# Antibody variants against the GgaR gntR-type domain

The target is the HTH gntR-type domain of the *Escherichia coli* transcriptional regulator GgaR.

Target sequence: TPLYIKFAETVKNAVRSGVLEHGNILPGERDLSQLTGVSRITVRKAMQALEEEGVVTRSRGYGTQINNI

Starting Fv, with heavy (H:) and light (L:) chains each numbered sequentially: VH: QVQLVESGGGVVRPGRSLRLSCAASGFTFSSFSMNWVRQAPGKGLEWVAYIGYDGSLKYYRDSVKGRFTISRDDSKNTLYLQMNSLRTEDTAVYYCARFPRGLHPPPDDDYDKDVWGLGTTVTVSS VL: DIVMTQSPLSLSVTPGEPASISCRSSQSLFDGNVFTLLDWYLQKPGHSPQLLIYLVSKRFSGVPDRFSGSGSGTEYTLKISRVEAEDVGVYYCMQKSPWPRTFGQGTKLEIK

All structures and changes in binding described here are predicted, not measured.

## CDR-L3 and the CDR-H3 prolines

The first swap is L:Ser97Ala, at a serine that grazes target Val19. The binder bearing it is predicted to perform like the starting design, which remains the parent sequence. Alanine rests against Val19 and CDR-H3 gains hydrogen bonds, with no clear net benefit.

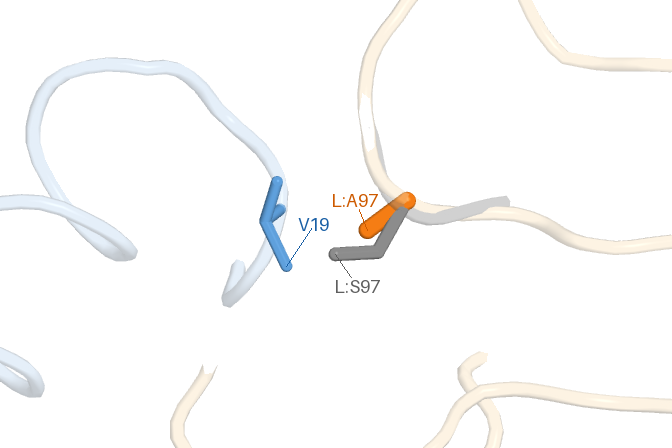
L:Ser97Ala beside target Val19, with the old side chain gray, the new one orange and the target blue. Each close-up shows one of several predicted models, with close polar atoms joined by dashes; the discussion ignores those that don't recur across predictions.

L:Pro98Gln replaces a proline with no lasting target contact. Next to the parent sequence, this variant is predicted to bind better, and it becomes the new parent. Glutamine makes no lasting contact either, but H:His104 gains a backbone hydrogen bond with target Ile25, and H:Pro107 meets target Tyr62. The effect is probably indirect, perhaps through a less constrained loop.

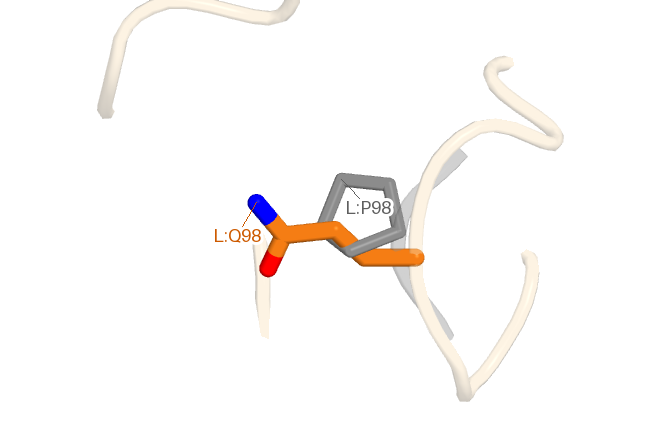
L:Pro98Gln, with no target residue close enough to draw.

H:Pro107Trp enlarges the residue now lying against target Tyr62. The swap is predicted to reduce affinity and is dropped. Tryptophan covers target Gly61 and Tyr62, but the backbone bond to Ile25 passes from H:His104 to H:Leu103, and L:Phe30 leaves target Thr36. Accommodating the large ring may disturb the surrounding fit.

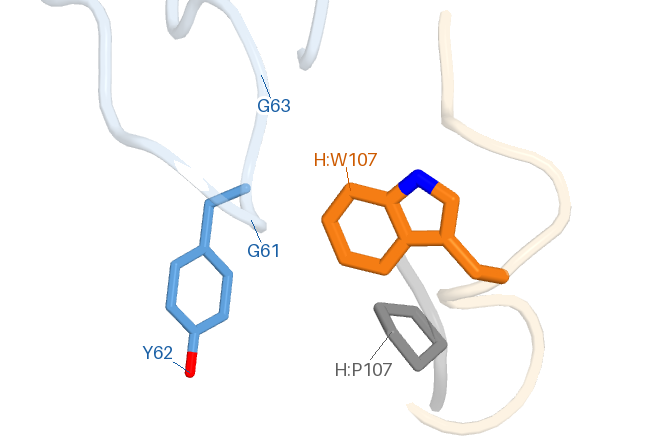
H:Pro107Trp with target Gly61, Tyr62 and Gly63.

H:Pro100Ala removes another proline without a stable target contact. The binder bearing it slightly outperforms the parent sequence in the prediction, and the swap is kept. Alanine also stays off the target, while H:Arg101 bonds to the target Gly23 backbone and H:Leu103 meets target Asn24. A freer backbone may help CDR-H3 settle.

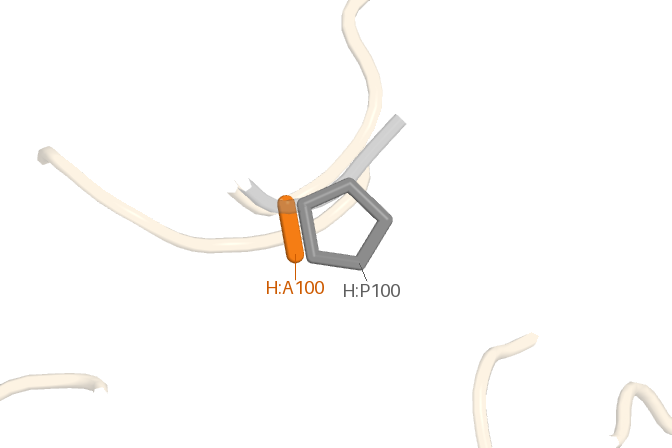
H:Pro100Ala, with no target residue within drawing range.

H:Pro106Lys + L:Val34Thr changes a proline that brushes target Tyr62 and a valine seated on target Phe7, Thr10 and Val11. This variant is predicted to bind worse than the parent sequence, so neither swap stays. Lysine finds no stable partner. Threonine retains Phe7 and Val11 and bonds to the Val11 backbone, but loses the Thr10 packing. Added polarity on a largely hydrophobic patch could be costly, though either swap may be responsible.

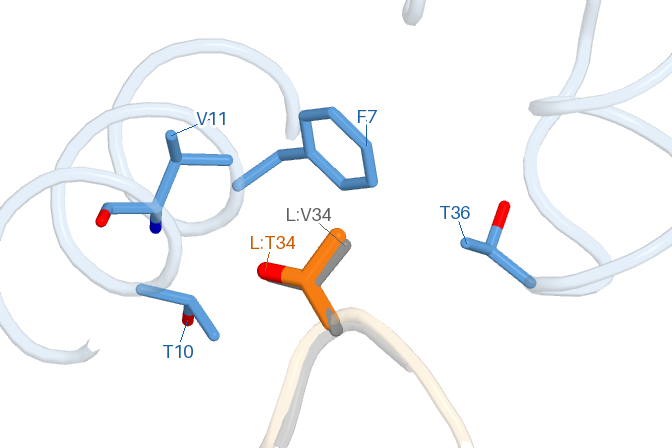
L:Val34Thr with target Phe7, Thr10, Val11 and Thr36.

L:Ser97Ala returns on the updated parent sequence, where serine still skims target Val19. It is predicted to roughly preserve affinity and is not adopted. Alanine touches Val19 just as lightly, suggesting that the hydroxyl contributes little.

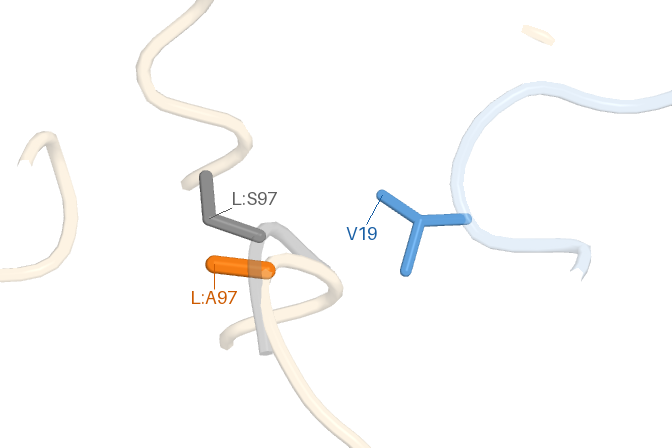
L:Ser97Ala beside target Val19.

L:Ser97Phe puts an aromatic ring at that same glancing contact with Val19. The binder bearing it is predicted to underperform the parent sequence by a wide margin and is discarded. No reliable binding pose emerges. Since serine and alanine both fit, the likely problem is space.

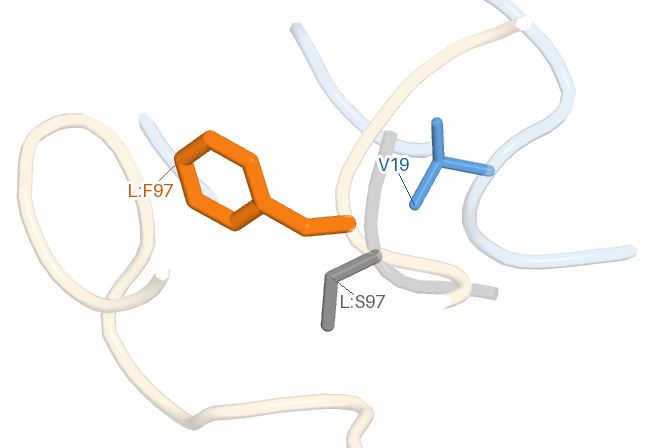
L:Ser97Phe beside target Val19.

## CDR-H3 and CDR-L1

H:His104Arg replaces a histidine that lies against target Ile25 and Pro27 and shares a backbone hydrogen bond with Ile25. The variant is predicted to bind about as well as the parent sequence, which stands. Arginine keeps only the Ile25 packing, while L:Phe35 gains contact with target Thr36, possibly offsetting the loss.

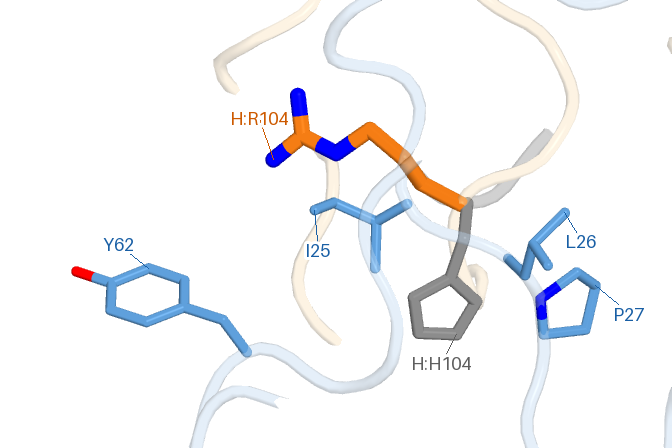
H:His104Arg with target Ile25, Leu26, Pro27 and Tyr62.

H:Pro107Gln + L:Phe30His alters a proline that now has no persistent contact and a phenylalanine at the edge of target Thr36. The pair is predicted to enhance affinity slightly, and both swaps are carried forward. Glutamine brushes target Gly61 and Tyr62, and histidine brushes target Leu35 and Thr36. Nearby, L:Val34 reaches target Leu20 and L:Phe35 reaches Thr36. Closer CDR-L1 packing may explain the gain, but neither swap can be credited alone.

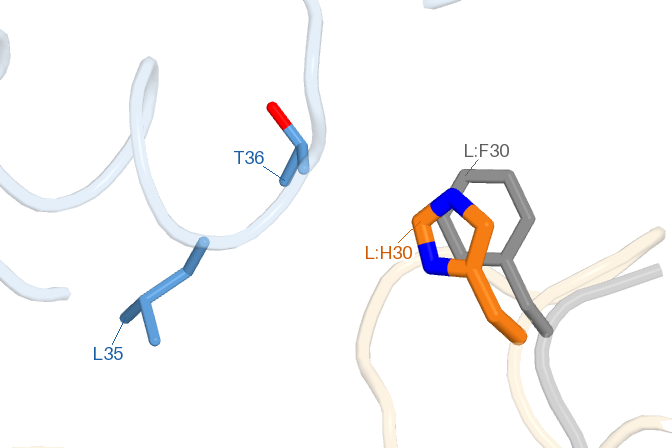
L:Phe30His with target Leu35 and Thr36.

H:His104Phe exchanges the histidine resting on target Ile25 for a nonpolar ring. The binder bearing it falls far below the parent sequence in predicted binding and is dropped. Its pose is too uncertain to interpret. Arginine's earlier tolerance suggests that polarity or shape matters more here than size alone.

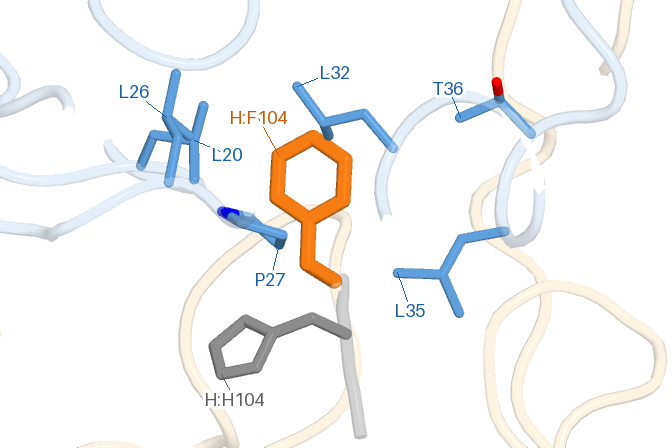
H:His104Phe, with the old binder overlaid on the new pose, near target Leu20, Leu26, Pro27, Leu32, Leu35 and Thr36.

L:Leu37Tyr lengthens a side chain that only just reaches target Val19. Next to the parent sequence, this variant is predicted to bind better, and it takes over as parent. Tyrosine packs against Val19, L:His30 bonds to the target Thr36 backbone, and L:Lys58 meets target Leu35. The ring probably fills space that leucine leaves open.

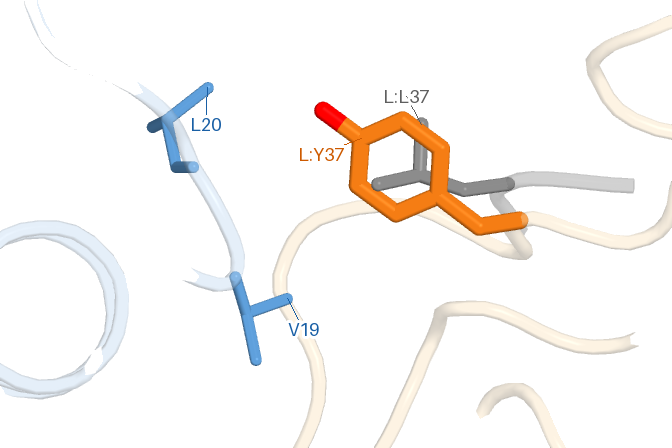
L:Leu37Tyr with target Val19 and Leu20.

H:His104Arg + L:Thr36Ile revisits the histidine on target Ile25 and Pro27 and changes a threonine with no stable contact. The pair is predicted to reduce affinity and is set aside. Arginine holds only Ile25, isoleucine finds no partner, and the hydrogen bonds from H:Tyr50 to target Glu21 and from L:His30 to target Thr36 disappear. Isoleucine is the likelier cause, although arginine's neutral result comes from an earlier parent.

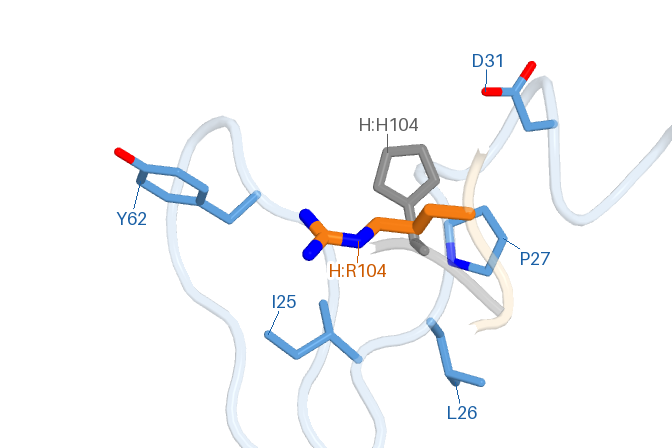
H:His104Arg with target Ile25, Leu26, Pro27, Asp31 and Tyr62.

## Around target Glu21, Tyr62 and Ser17

H:Tyr50Val removes a tyrosine that hydrogen-bonds to target Glu21. The binder bearing it is predicted to underperform the parent sequence severely and is not kept. It cannot be placed on the target with confidence. Valine has neither the hydroxyl nor the reach for that bond, which plausibly explains the loss.

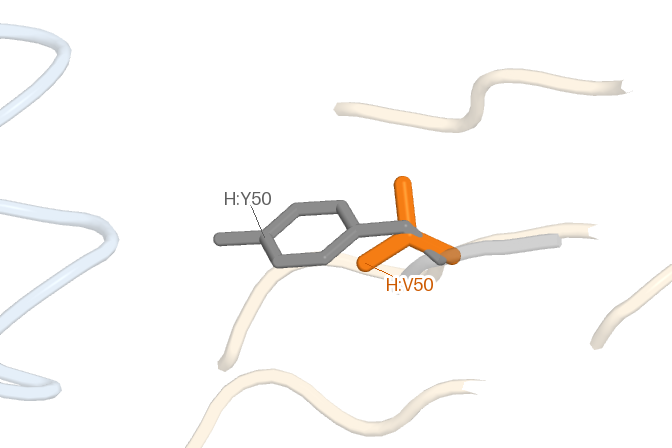
H:Tyr50Val, with the old binder overlaid on the new pose and no target residue close enough to draw.

L:Arg101His replaces the arginine forming a salt bridge with target Glu21. This variant is predicted to bind far worse, and the parent sequence stands. The pose moves, histidine bonds to the target Ser17 backbone instead, and H:Tyr59 loses Ser17. Shorter and mostly uncharged, histidine is probably a poor partner for the carboxylate.

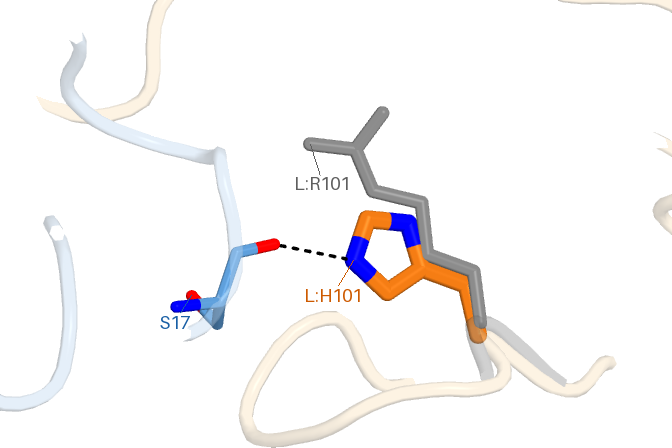
L:Arg101His near target Ser17, with the old binder overlaid on the new pose.

H:Gln107Thr shortens a residue in faint contact with target Tyr62. The swap is predicted to reduce affinity sharply and is discarded. Threonine makes no lasting contact, and the binder shifts, parting H:Tyr53 from target Asn68 and H:Tyr59 from target Ser17. The faint original contact cannot explain so large an effect; branching near the backbone may reshape the loop.

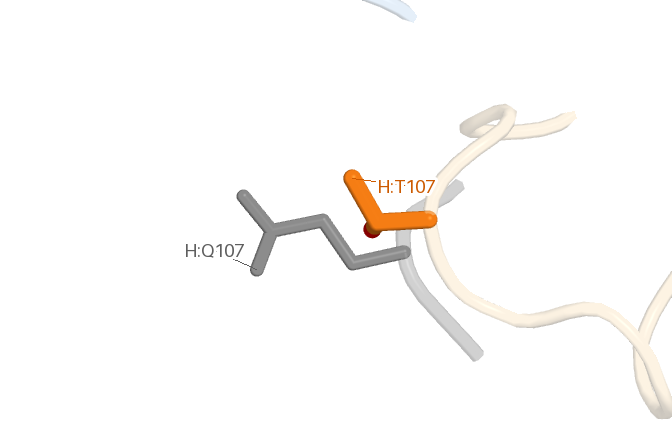
H:Gln107Thr, with the old binder overlaid on the new pose and no target residue in range.

L:Trp99Tyr changes a tryptophan that bonds to the target Ser17 backbone and leans on Val19. The binder bearing it trails far behind the parent sequence in the prediction and is dropped. No dependable pose is found. Tyrosine presumably cannot reproduce the indole's combination of packing surface and hydrogen-bond geometry.

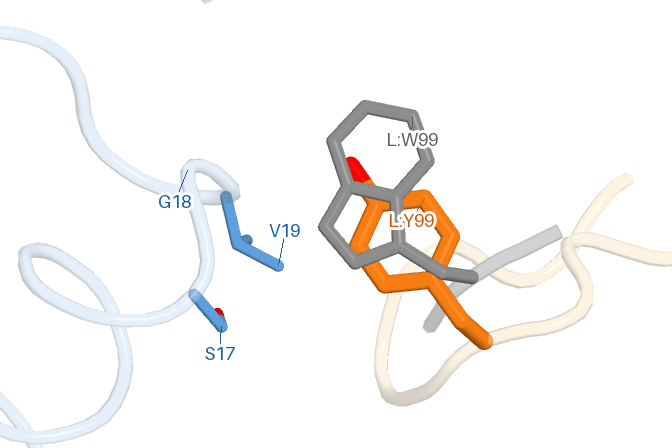
L:Trp99Tyr with target Ser17, Gly18 and Val19.

## Near target Thr10 and Asn24

L:Gly32Leu adds a side chain where glycine grazes target Thr10. Next to the parent sequence, the variant is predicted to bind far worse and is not retained. Leucine gains no stable contact, while H:Tyr50 loses target Glu21 and H:Tyr111 loses target Ile25. Glycine may permit a loop shape that helps seat the whole Fv.

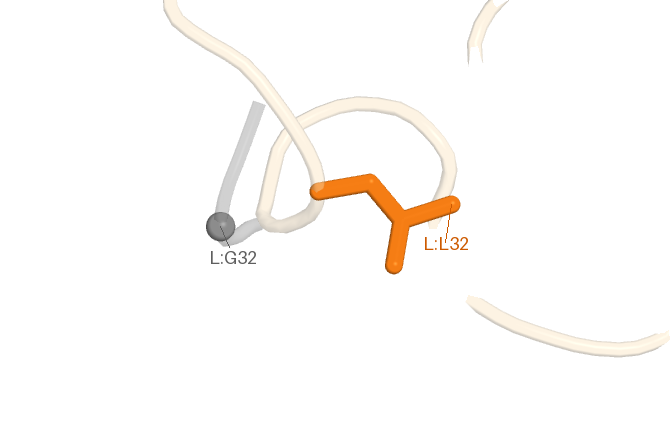
L:Gly32Leu, with no target residue near enough to show.

H:Leu103Lys puts a charge where leucine lies against target Asn24. Compared with the parent sequence, it is predicted to reduce affinity greatly and is rejected. Lysine lies against target Ile25 instead, the bond from H:Tyr50 to target Glu21 breaks, and H:Tyr59 loses its packing on target Ser17. An unpaired charge may be unwelcome beside this uncharged stretch.

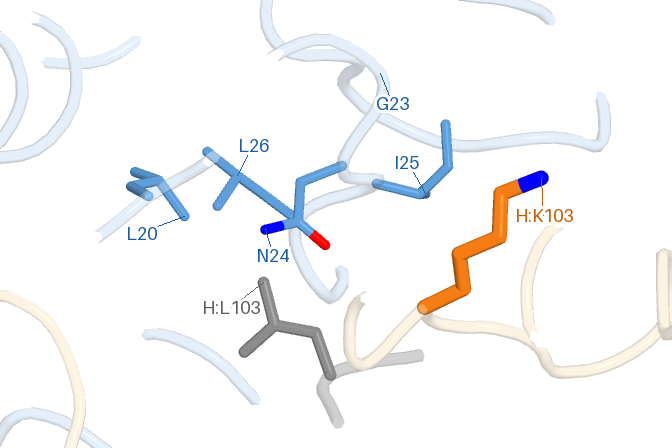
H:Leu103Lys with target Leu20, Gly23, Asn24, Ile25 and Leu26.

## The whole interface

The best design carries H:Pro100Ala + H:Pro107Gln + L:Phe30His + L:Leu37Tyr + L:Pro98Gln. It is predicted to bind far better than the start, with moderate confidence in the modelled interface.

Final sequence: VH: QVQLVESGGGVVRPGRSLRLSCAASGFTFSSFSMNWVRQAPGKGLEWVAYIGYDGSLKYYRDSVKGRFTISRDDSKNTLYLQMNSLRTEDTAVYYCARFARGLHPPQDDDYDKDVWGLGTTVTVSS VL: DIVMTQSPLSLSVTPGEPASISCRSSQSLHDGNVFTYLDWYLQKPGHSPQLLIYLVSKRFSGVPDRFSGSGSGTEYTLKISRVEAEDVGVYYCMQKSQWPRTFGQGTKLEIK

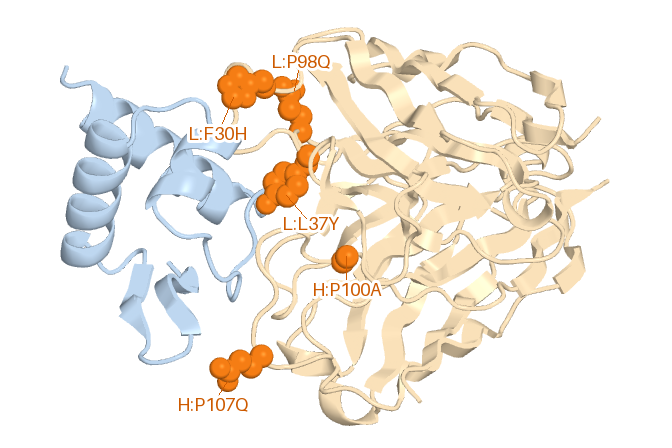
The final complex, with the target pale blue, the binder pale orange and side chains that differ from the start as orange spheres.

The predictions favor a polar anchor around target Glu21: a positive arginine at L:101, with hydroxyls from H:Tyr50 and H:Ser33. Beside it, they favor aromatic side chains, with L:Trp99 and H:Tyr59 bonding to the target Ser17 backbone and L:Trp99 and L:Tyr37 covering Val19. Nonpolar L:Val34 and L:Phe35 cover the target's hydrophobic surface of Phe7, Val11, Leu20, Leu26, Leu32 and Leu35, although neither position is tested alone.

Along target Asn24 to Pro27, the predictions prefer leucine to lysine at H:103, and histidine or arginine to phenylalanine at H:104. They also reward glutamine at L:98 and, slightly, alanine at H:100, both replacing prolines that make no stable contact. They argue against bulk at L:97 and L:32, tryptophan or threonine at H:107, and swaps that take a partner away from target Glu21.